Q: How does a small protein grip a surface where greasy and aromatic side chains lie among arginines, lysines and acids? The target is a TPM domain-containing protein from Comamonadaceae, and the design is an 82-residue minibinder.

Target: MFKTLRRILKHRWLDESDTHRAVPPAMVKRLMQRVAASEKRHSGEIRICVEAGLPMSYLWRGATARERAVTLFGKLRVWDTEHNNGVLVYLLLAEHAIELVADRGLNQHVPPAEWRAMTRRMGQAFSERRFEDGLTQALEELSAVLVRHFPLAEGEQHHNELPDRPVLG

Starting binder: DEDEEEERLRRAIRIVEAFLRENGLPFRIKRAFKEDDMFVIELPGGNGDDYLLVYDDGRVVYIPYDGGVSVPSEFVKIPLPQ

Predicted complex (target, then binder):
């Protein structure tokens, strides 16, 4: 009871304004430019979601950041790519939580230990409030994986199957 | 309304049962809820909870947890019962 109420209060103190402070418009533009640049070299899709706090319904049922990330992966149809090479990067500011949800195509090439190391590095940056550094490193690492395993042929164009713009909430 | 939503839930559970049976997974549901046009089904997993996303059109996305990574493994479209 008390833990749930304290969690609700913590998430309620944050809102969309706090998300925009952590990930300001100029930073969004830089992240989108990095995604677009990497997409010239691979056929994969990277989606970024940042939320200040969980929705109230999630808080009442005791949901985790992972449950939210998996749900957003489904809502945003990150699995709906031709080569199953979509990945969601989810950041929950209220809990300093980061989750990766990587589709089947990526998981065939990247072992779980490498995924855990990647999320650990991102989590360190986020715990220090270095959000742009952490997201930039994540994009660089994910892009490298995608370029290595899903390269575009010479003259082939990237077909966006998912939006590039980060989802902020 | 409530009867229509309950019927959709029952359909989703039947789809989950078929999916789990076909993939040799234990049938134990920890939690289920609806999000937009899909049900989110939480299952016990080896390193944490696994998830099934069950869409209204019958598609199923299985997302097991492996210590910090969610790994969708299979898409199955099972026709909804008439």

A: It has to cover the nonpolar patches without stranding the charges around them. The binder lays its strands and loops across a largely helical site, with one loop running along a target strand. All structures and binding effects here are computed, with none measured. Each trial makes swaps in the parent sequence, the best binder so far.

Q: What does Met38→Phe/Phe75→Gln do?

A: The pair is predicted to be tolerated, with no real gain, so the parent sequence stays. On a binder strand, Phe38 keeps methionine's contact with target Gly74 and Lys75 but leaves Thr71. Gln75 gives up the aromatic contact with target Trp79 and Arg104. The pose shifts, and gains elsewhere may offset the losses.

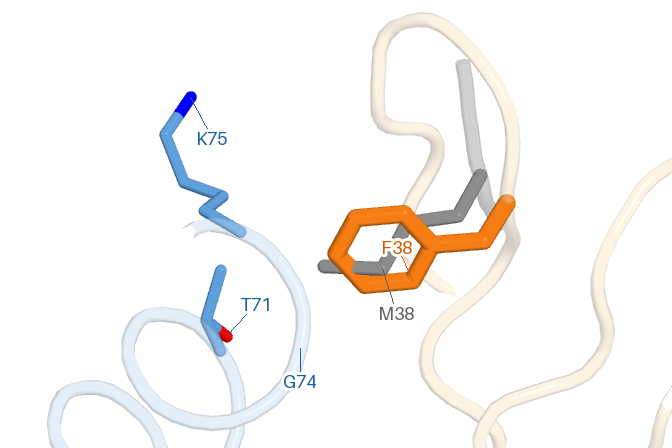
Met38→Phe beside target Thr71, Gly74 and Lys75, with the old side chain gray, the new one orange and target residues blue. Dashes in these pictures mark polar contacts in a single prediction; some don't hold up in repeat predictions, and the text doesn't count them.

Q: And Val40→Lys/Tyr55→Trp?

A: This is far less likely to bind, by the model, and is dropped. No reliable pose emerges. The binder's Tyr55 normally hydrogen-bonds to target Trp79 and the Gly74 backbone, which a bulkier ring without the hydroxyl may not manage. Lysine also puts a charge where valine grazes target Thr71. Either could be responsible.

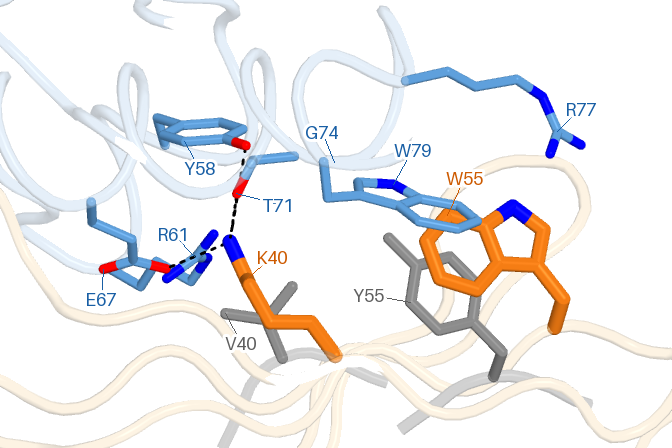
Val40→Lys/Tyr55→Trp with target Thr71, Gly74, Arg77 and Trp79.

Q: What about Met38→Asp/Tyr65→Ile?

A: A much weaker binder is expected, again without a dependable pose, so neither swap is kept. Aspartate is short and charged, probably a poor cover for the target helix around Gly74. Isoleucine removes a loop ring that rests on target Arg66.

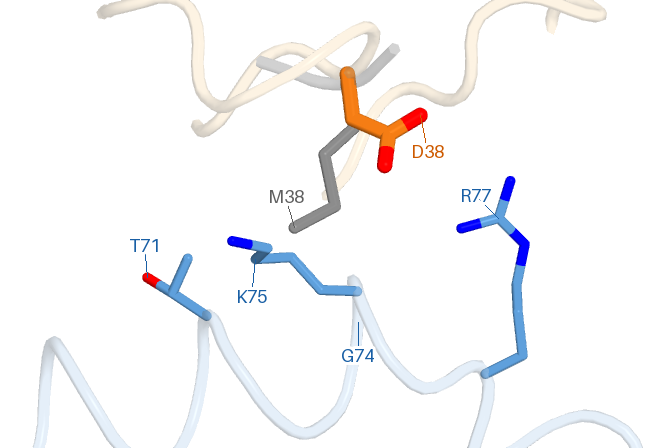
Met38→Asp laid onto the parent's pose, near target Thr71, Gly74, Lys75 and Arg77.

Q: How does Asp66→Val/Ser73→Met fare?

A: It is predicted to bind better and becomes the parent sequence. In the binder's loop, Val66 stays against target Pro112 but gives up aspartate's salt bridge to Arg116, whose backbone now hydrogen-bonds to binder Gly67. A nonpolar side chain plausibly suits the proline. Met73, like serine, only brushes target Arg104, though its share cannot be separated.

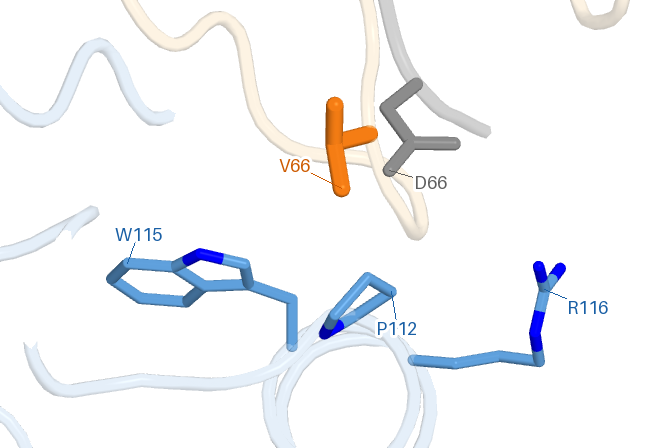
Asp66→Val with target Pro112, Trp115 and Arg116.

Q: What follows from Asp37→Glu/Met73→Glu?

A: The prediction is severely damaging, and both are discarded. The binder's Asp37 forms a salt bridge with target Arg77, which the longer glutamate hardly reaches. Glu73 finds no lasting partner, and the pose moves, pulling binder Tyr55 off Arg77. Keeping a charge evidently need not keep its geometry.

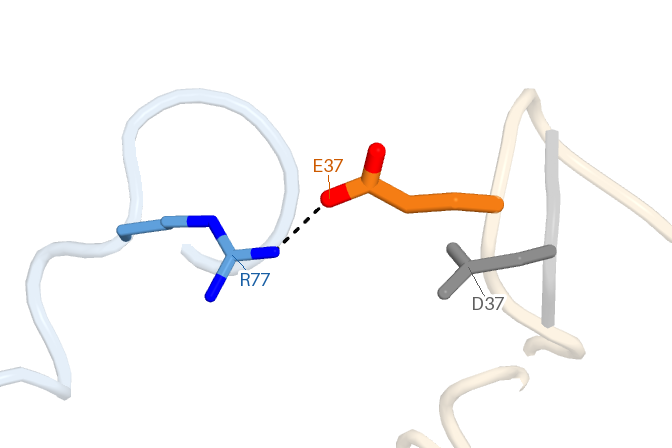
Asp37→Glu next to target Arg77.

Q: And Arg59→Thr/Pro72→Leu?

A: This is expected to be a stronger binder, and it takes over as the parent sequence. Proline at loop position 72 touches target Phe73 and Val101. Leucine lies against Phe73, Trp79, Asp103 and Arg104, and adds a backbone hydrogen bond with Ala102, helped perhaps by the amide hydrogen that proline lacks. That may outweigh Thr59 losing arginine's contact with target Trp79.

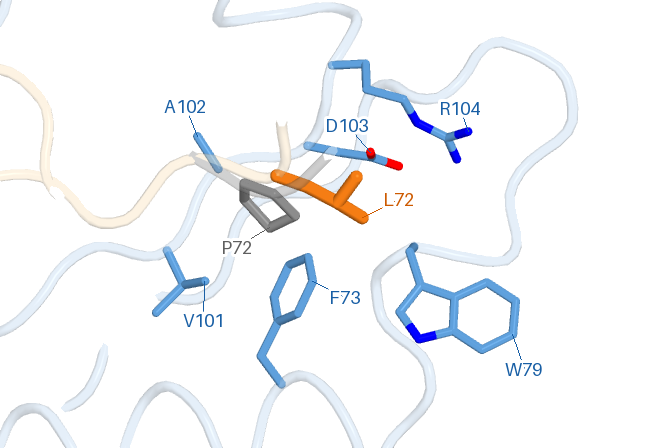
Pro72→Leu among target Phe73, Trp79, Ala102, Asp103 and Arg104.

Q: What happens with Tyr51→Ser/Ser70→Asp?

A: Predicted binding worsens, so the parent sequence stands. The binder's Tyr51 covers target Arg66, Glu67 and Val70, whereas serine scarcely reaches Val70. Asp70 keeps the backbone bonds to the target strand and turns a hydrogen bond with Arg66 into a salt bridge, but sits near the target's like-charged Glu99. Lost packing, repulsion or both could explain it.

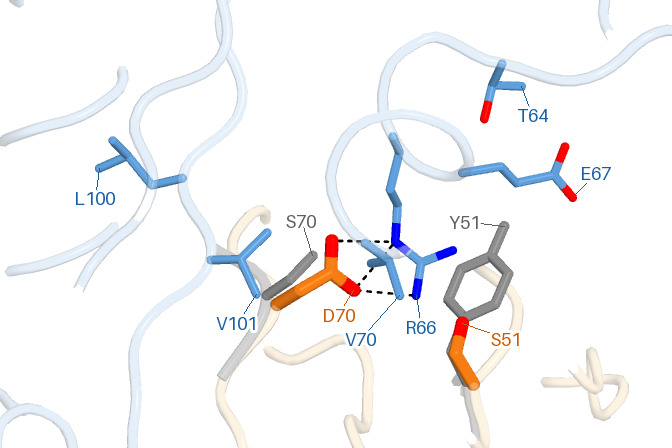
Tyr51→Ser/Ser70→Asp with target Arg66, Glu67, Val70 and Val101.

Q: What about Ser70→Lys/Val71→Ile?

A: By the model, binding becomes much less likely, and the pair is set aside. Lys70 loses serine's hydrogen bonds to target Arg66 and the Leu100 and Ala102 backbone. Ile71 leaves target Asn107 for Arg66, Val70 and Val101, while binder Leu72 comes off the aromatic patch. The loop seems to slip out of register, perhaps because lysine is long and positive beside an arginine.

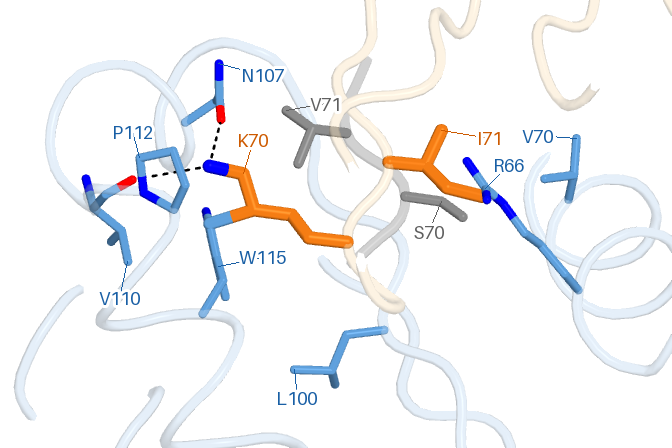
Ser70→Lys/Val71→Ile near target Arg66, Val70, Leu100 and Asn107.

Q: How does Tyr51→Phe/Phe75→His compare?

A: It is expected to bind more weakly and is not kept. Phe51 still covers target Arg66, Glu67 and Val70, and His75 still meets target Trp79 and Arg104. The contacts do not explain the decline.

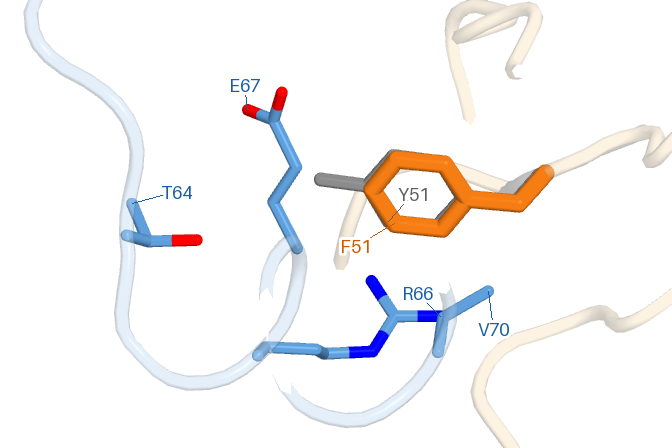
Tyr51→Phe with target Arg66, Glu67 and Val70.

Q: And Gly48→His/Ile63→Asn?

A: These are predicted to be heavily damaging and go no further. His48, like glycine, only skims target Arg66. On a binder strand, Asn63 hydrogen-bonds to Arg66 and still touches target Val70, but loses isoleucine's contact with Phe73. Binder Leu72 also leaves Phe73 and Trp79, suggesting that a polar group unsettles this hydrophobic cluster.

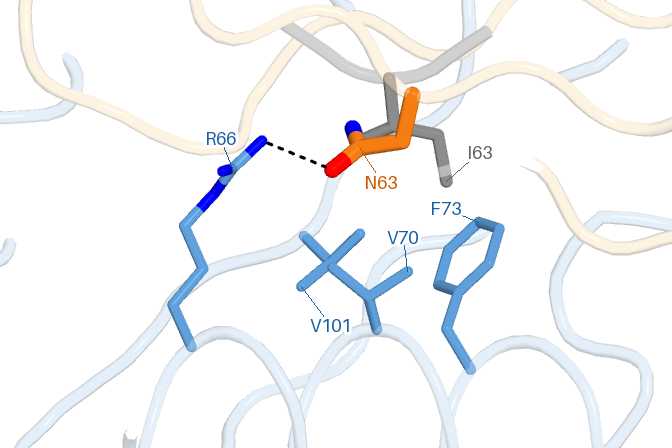
Ile63→Asn with target Arg66, Val70, Phe73 and Val101.

Q: What does Arg31→Val/Phe33→Asn bring?

A: The model finds it about as likely to bind, and the parent sequence is retained. Val31 loses the salt bridge to target Glu67 and the hydrogen bond to the Arg61 backbone. Asn33 trades ring contact with those residues for a hydrogen bond to target Tyr58. Binder Ala32 picks up a bond to Arg61, so this edge appears adaptable.

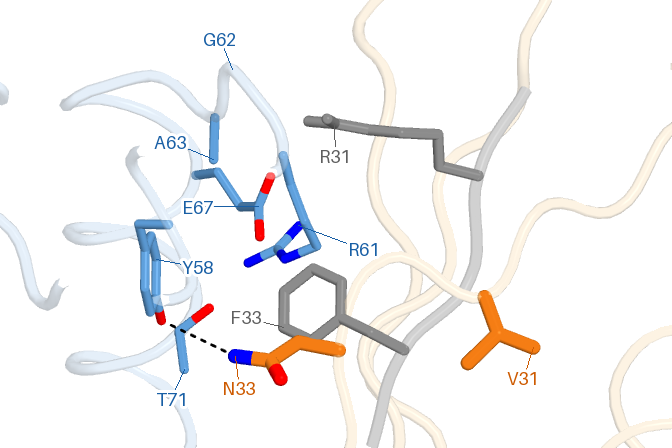
Arg31→Val/Phe33→Asn with target Tyr58, Arg61 and Glu67.

Q: What about Met38→Leu/Met73→Gln?

A: Predicted binding is essentially unchanged, so neither is adopted. Leu38 touches only target Gly74, giving up Thr71 and Lys75, while binder Leu53 gains contact with target Val70. Gln73 has no stable partner, but methionine there only grazes target Asn107, so little seems to be lost.

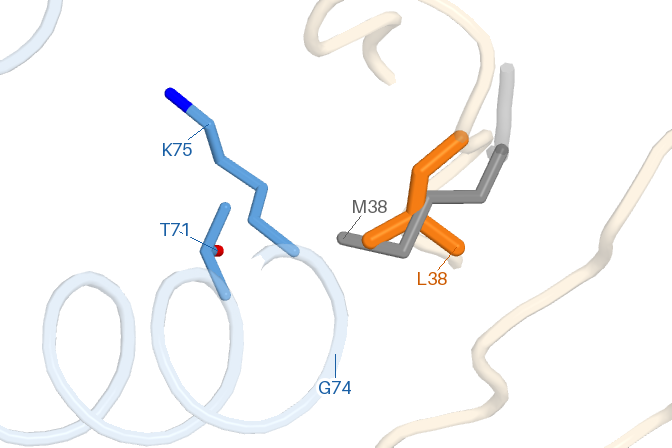
Met38→Leu beside target Thr71, Gly74 and Lys75.

Q: And Glu35→Arg/Tyr55→Ala?

A: The variant is predicted to bind far worse, has no trustworthy pose, and is dropped. The binder's Glu35 pairs with target Arg68 and Lys75, which would probably repel arginine. Alanine removes the ring and hydroxyl that engage target Gly74, Arg77 and Trp79. The two effects cannot be told apart.

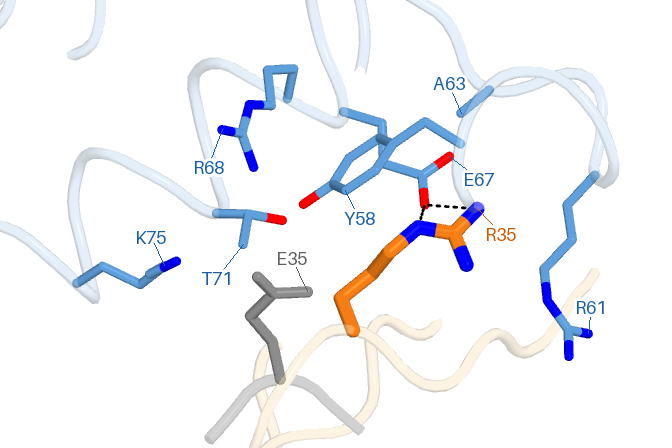
Glu35→Arg near target Tyr58, Arg68, Thr71 and Lys75.

Q: How does Met38→Phe/Val61→Asn turn out?

A: It is predicted to be advantageous and becomes the parent sequence. Phe38 lies on target Gly74 and Lys75, where glycine's lack of a side chain may leave room for a flat ring. Asn61 only brushes target Phe73 and Trp79. Binder Leu53 gains target Val70, though binder Glu35 and Asp36 lose salt bridges. Phe38 brought no net gain alongside Gln75, so the credit stays with the pair.

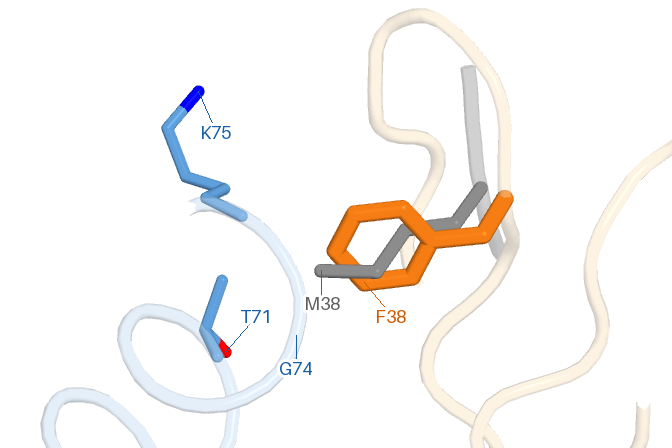
Met38→Phe with target Thr71, Gly74 and Lys75.

Q: What about Tyr51→Phe/Leu72→Tyr?

A: A far weaker binder is expected, and the parent sequence holds. Both residues keep their target partners, and Tyr72 even adds a backbone bond to Arg104. However, binder Ile63 and Gly67 lose backbone bonds to target Arg66 and Thr119. The larger ring may strain the loop, but Phe51 also featured in an earlier predicted decline.

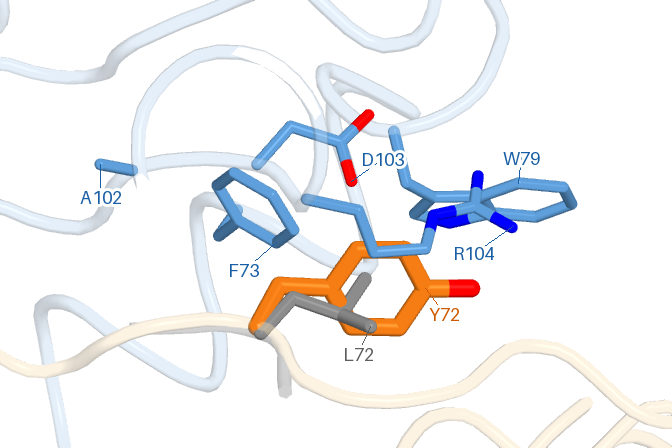
Leu72→Tyr among target Phe73, Trp79, Ala102, Asp103 and Arg104.

Q: And Arg31→Leu/Phe38→Met?

A: This is less likely to bind, by the model, and is not carried forward. Leu31 rests on target Arg61 but forfeits arginine's hydrogen bond and its salt bridge to Glu67. Met38 regains target Thr71 and nearby salt bridges return, while binder Ile63 loses its bond to target Arg66. Since losing Arg31 was tolerated alongside Asn33, removing the Phe38 ring may matter, though neither swap is isolated.

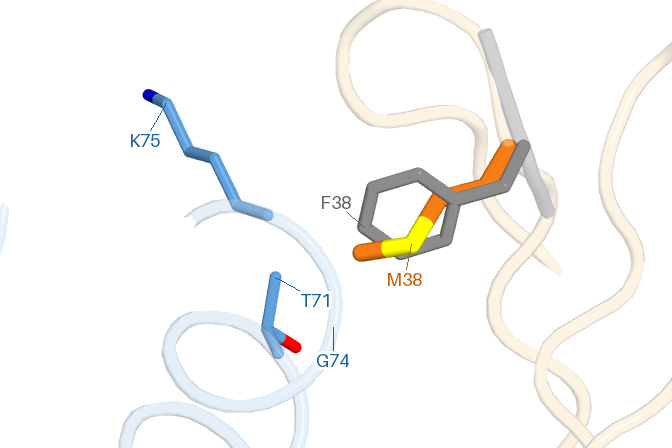
Phe38→Met beside target Thr71, Gly74 and Lys75.

Q: Which design comes out best overall?

A: The one carrying Met38→Phe/Arg59→Thr/Val61→Asn/Asp66→Val/Pro72→Leu/Ser73→Met. It is predicted to bind far better than the start, with a confidently modelled interface.

Its sequence: DEDEEEERLRRAIRIVEAFLRENGLPFRIKRAFKEDDFFVIELPGGNGDDYLLVYDDGTVNYIPYVGGVSVLMEFVKIPLPQ

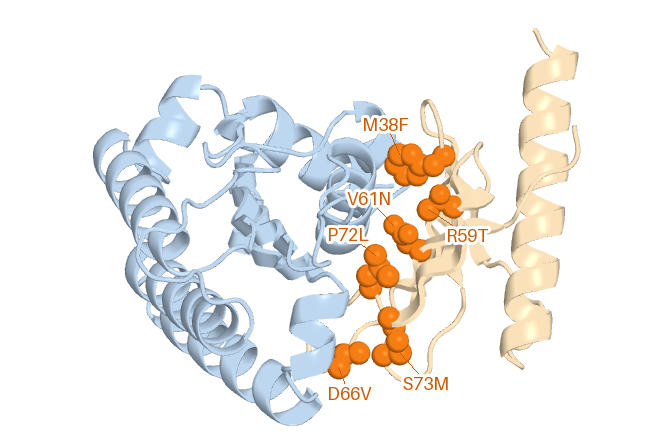
The whole final complex, with the target pale blue, the binder pale orange and side chains that differ from the start as orange spheres.

Q: What does this target want from a binder?

A: Allowing for swaps coming in pairs, the predictions favor nonpolar cover for the target's Val70, Phe73 and Trp79, supplied by binder Ile63 and Leu72 and flanked by Tyr51 and Tyr55. They favor a hydrophobic residue at binder position 38 over target Gly74, with phenylalanine in the best design, and valine at 66 against target Pro112. A small polar Ser70 appears to suit the backbone pairing with the target strand, while binder Glu35 and Asp37 meet target Lys75 and Arg77.

The predictions disfavor variants that replace binder Tyr51 or Tyr55, put a charge at 38, 40 or 70, make 63 polar, enlarge 72 to tyrosine, lengthen Asp37 or reverse the charge at 35. An added salt bridge or hydrogen bond does not ensure better predicted binding when the surrounding fit suffers.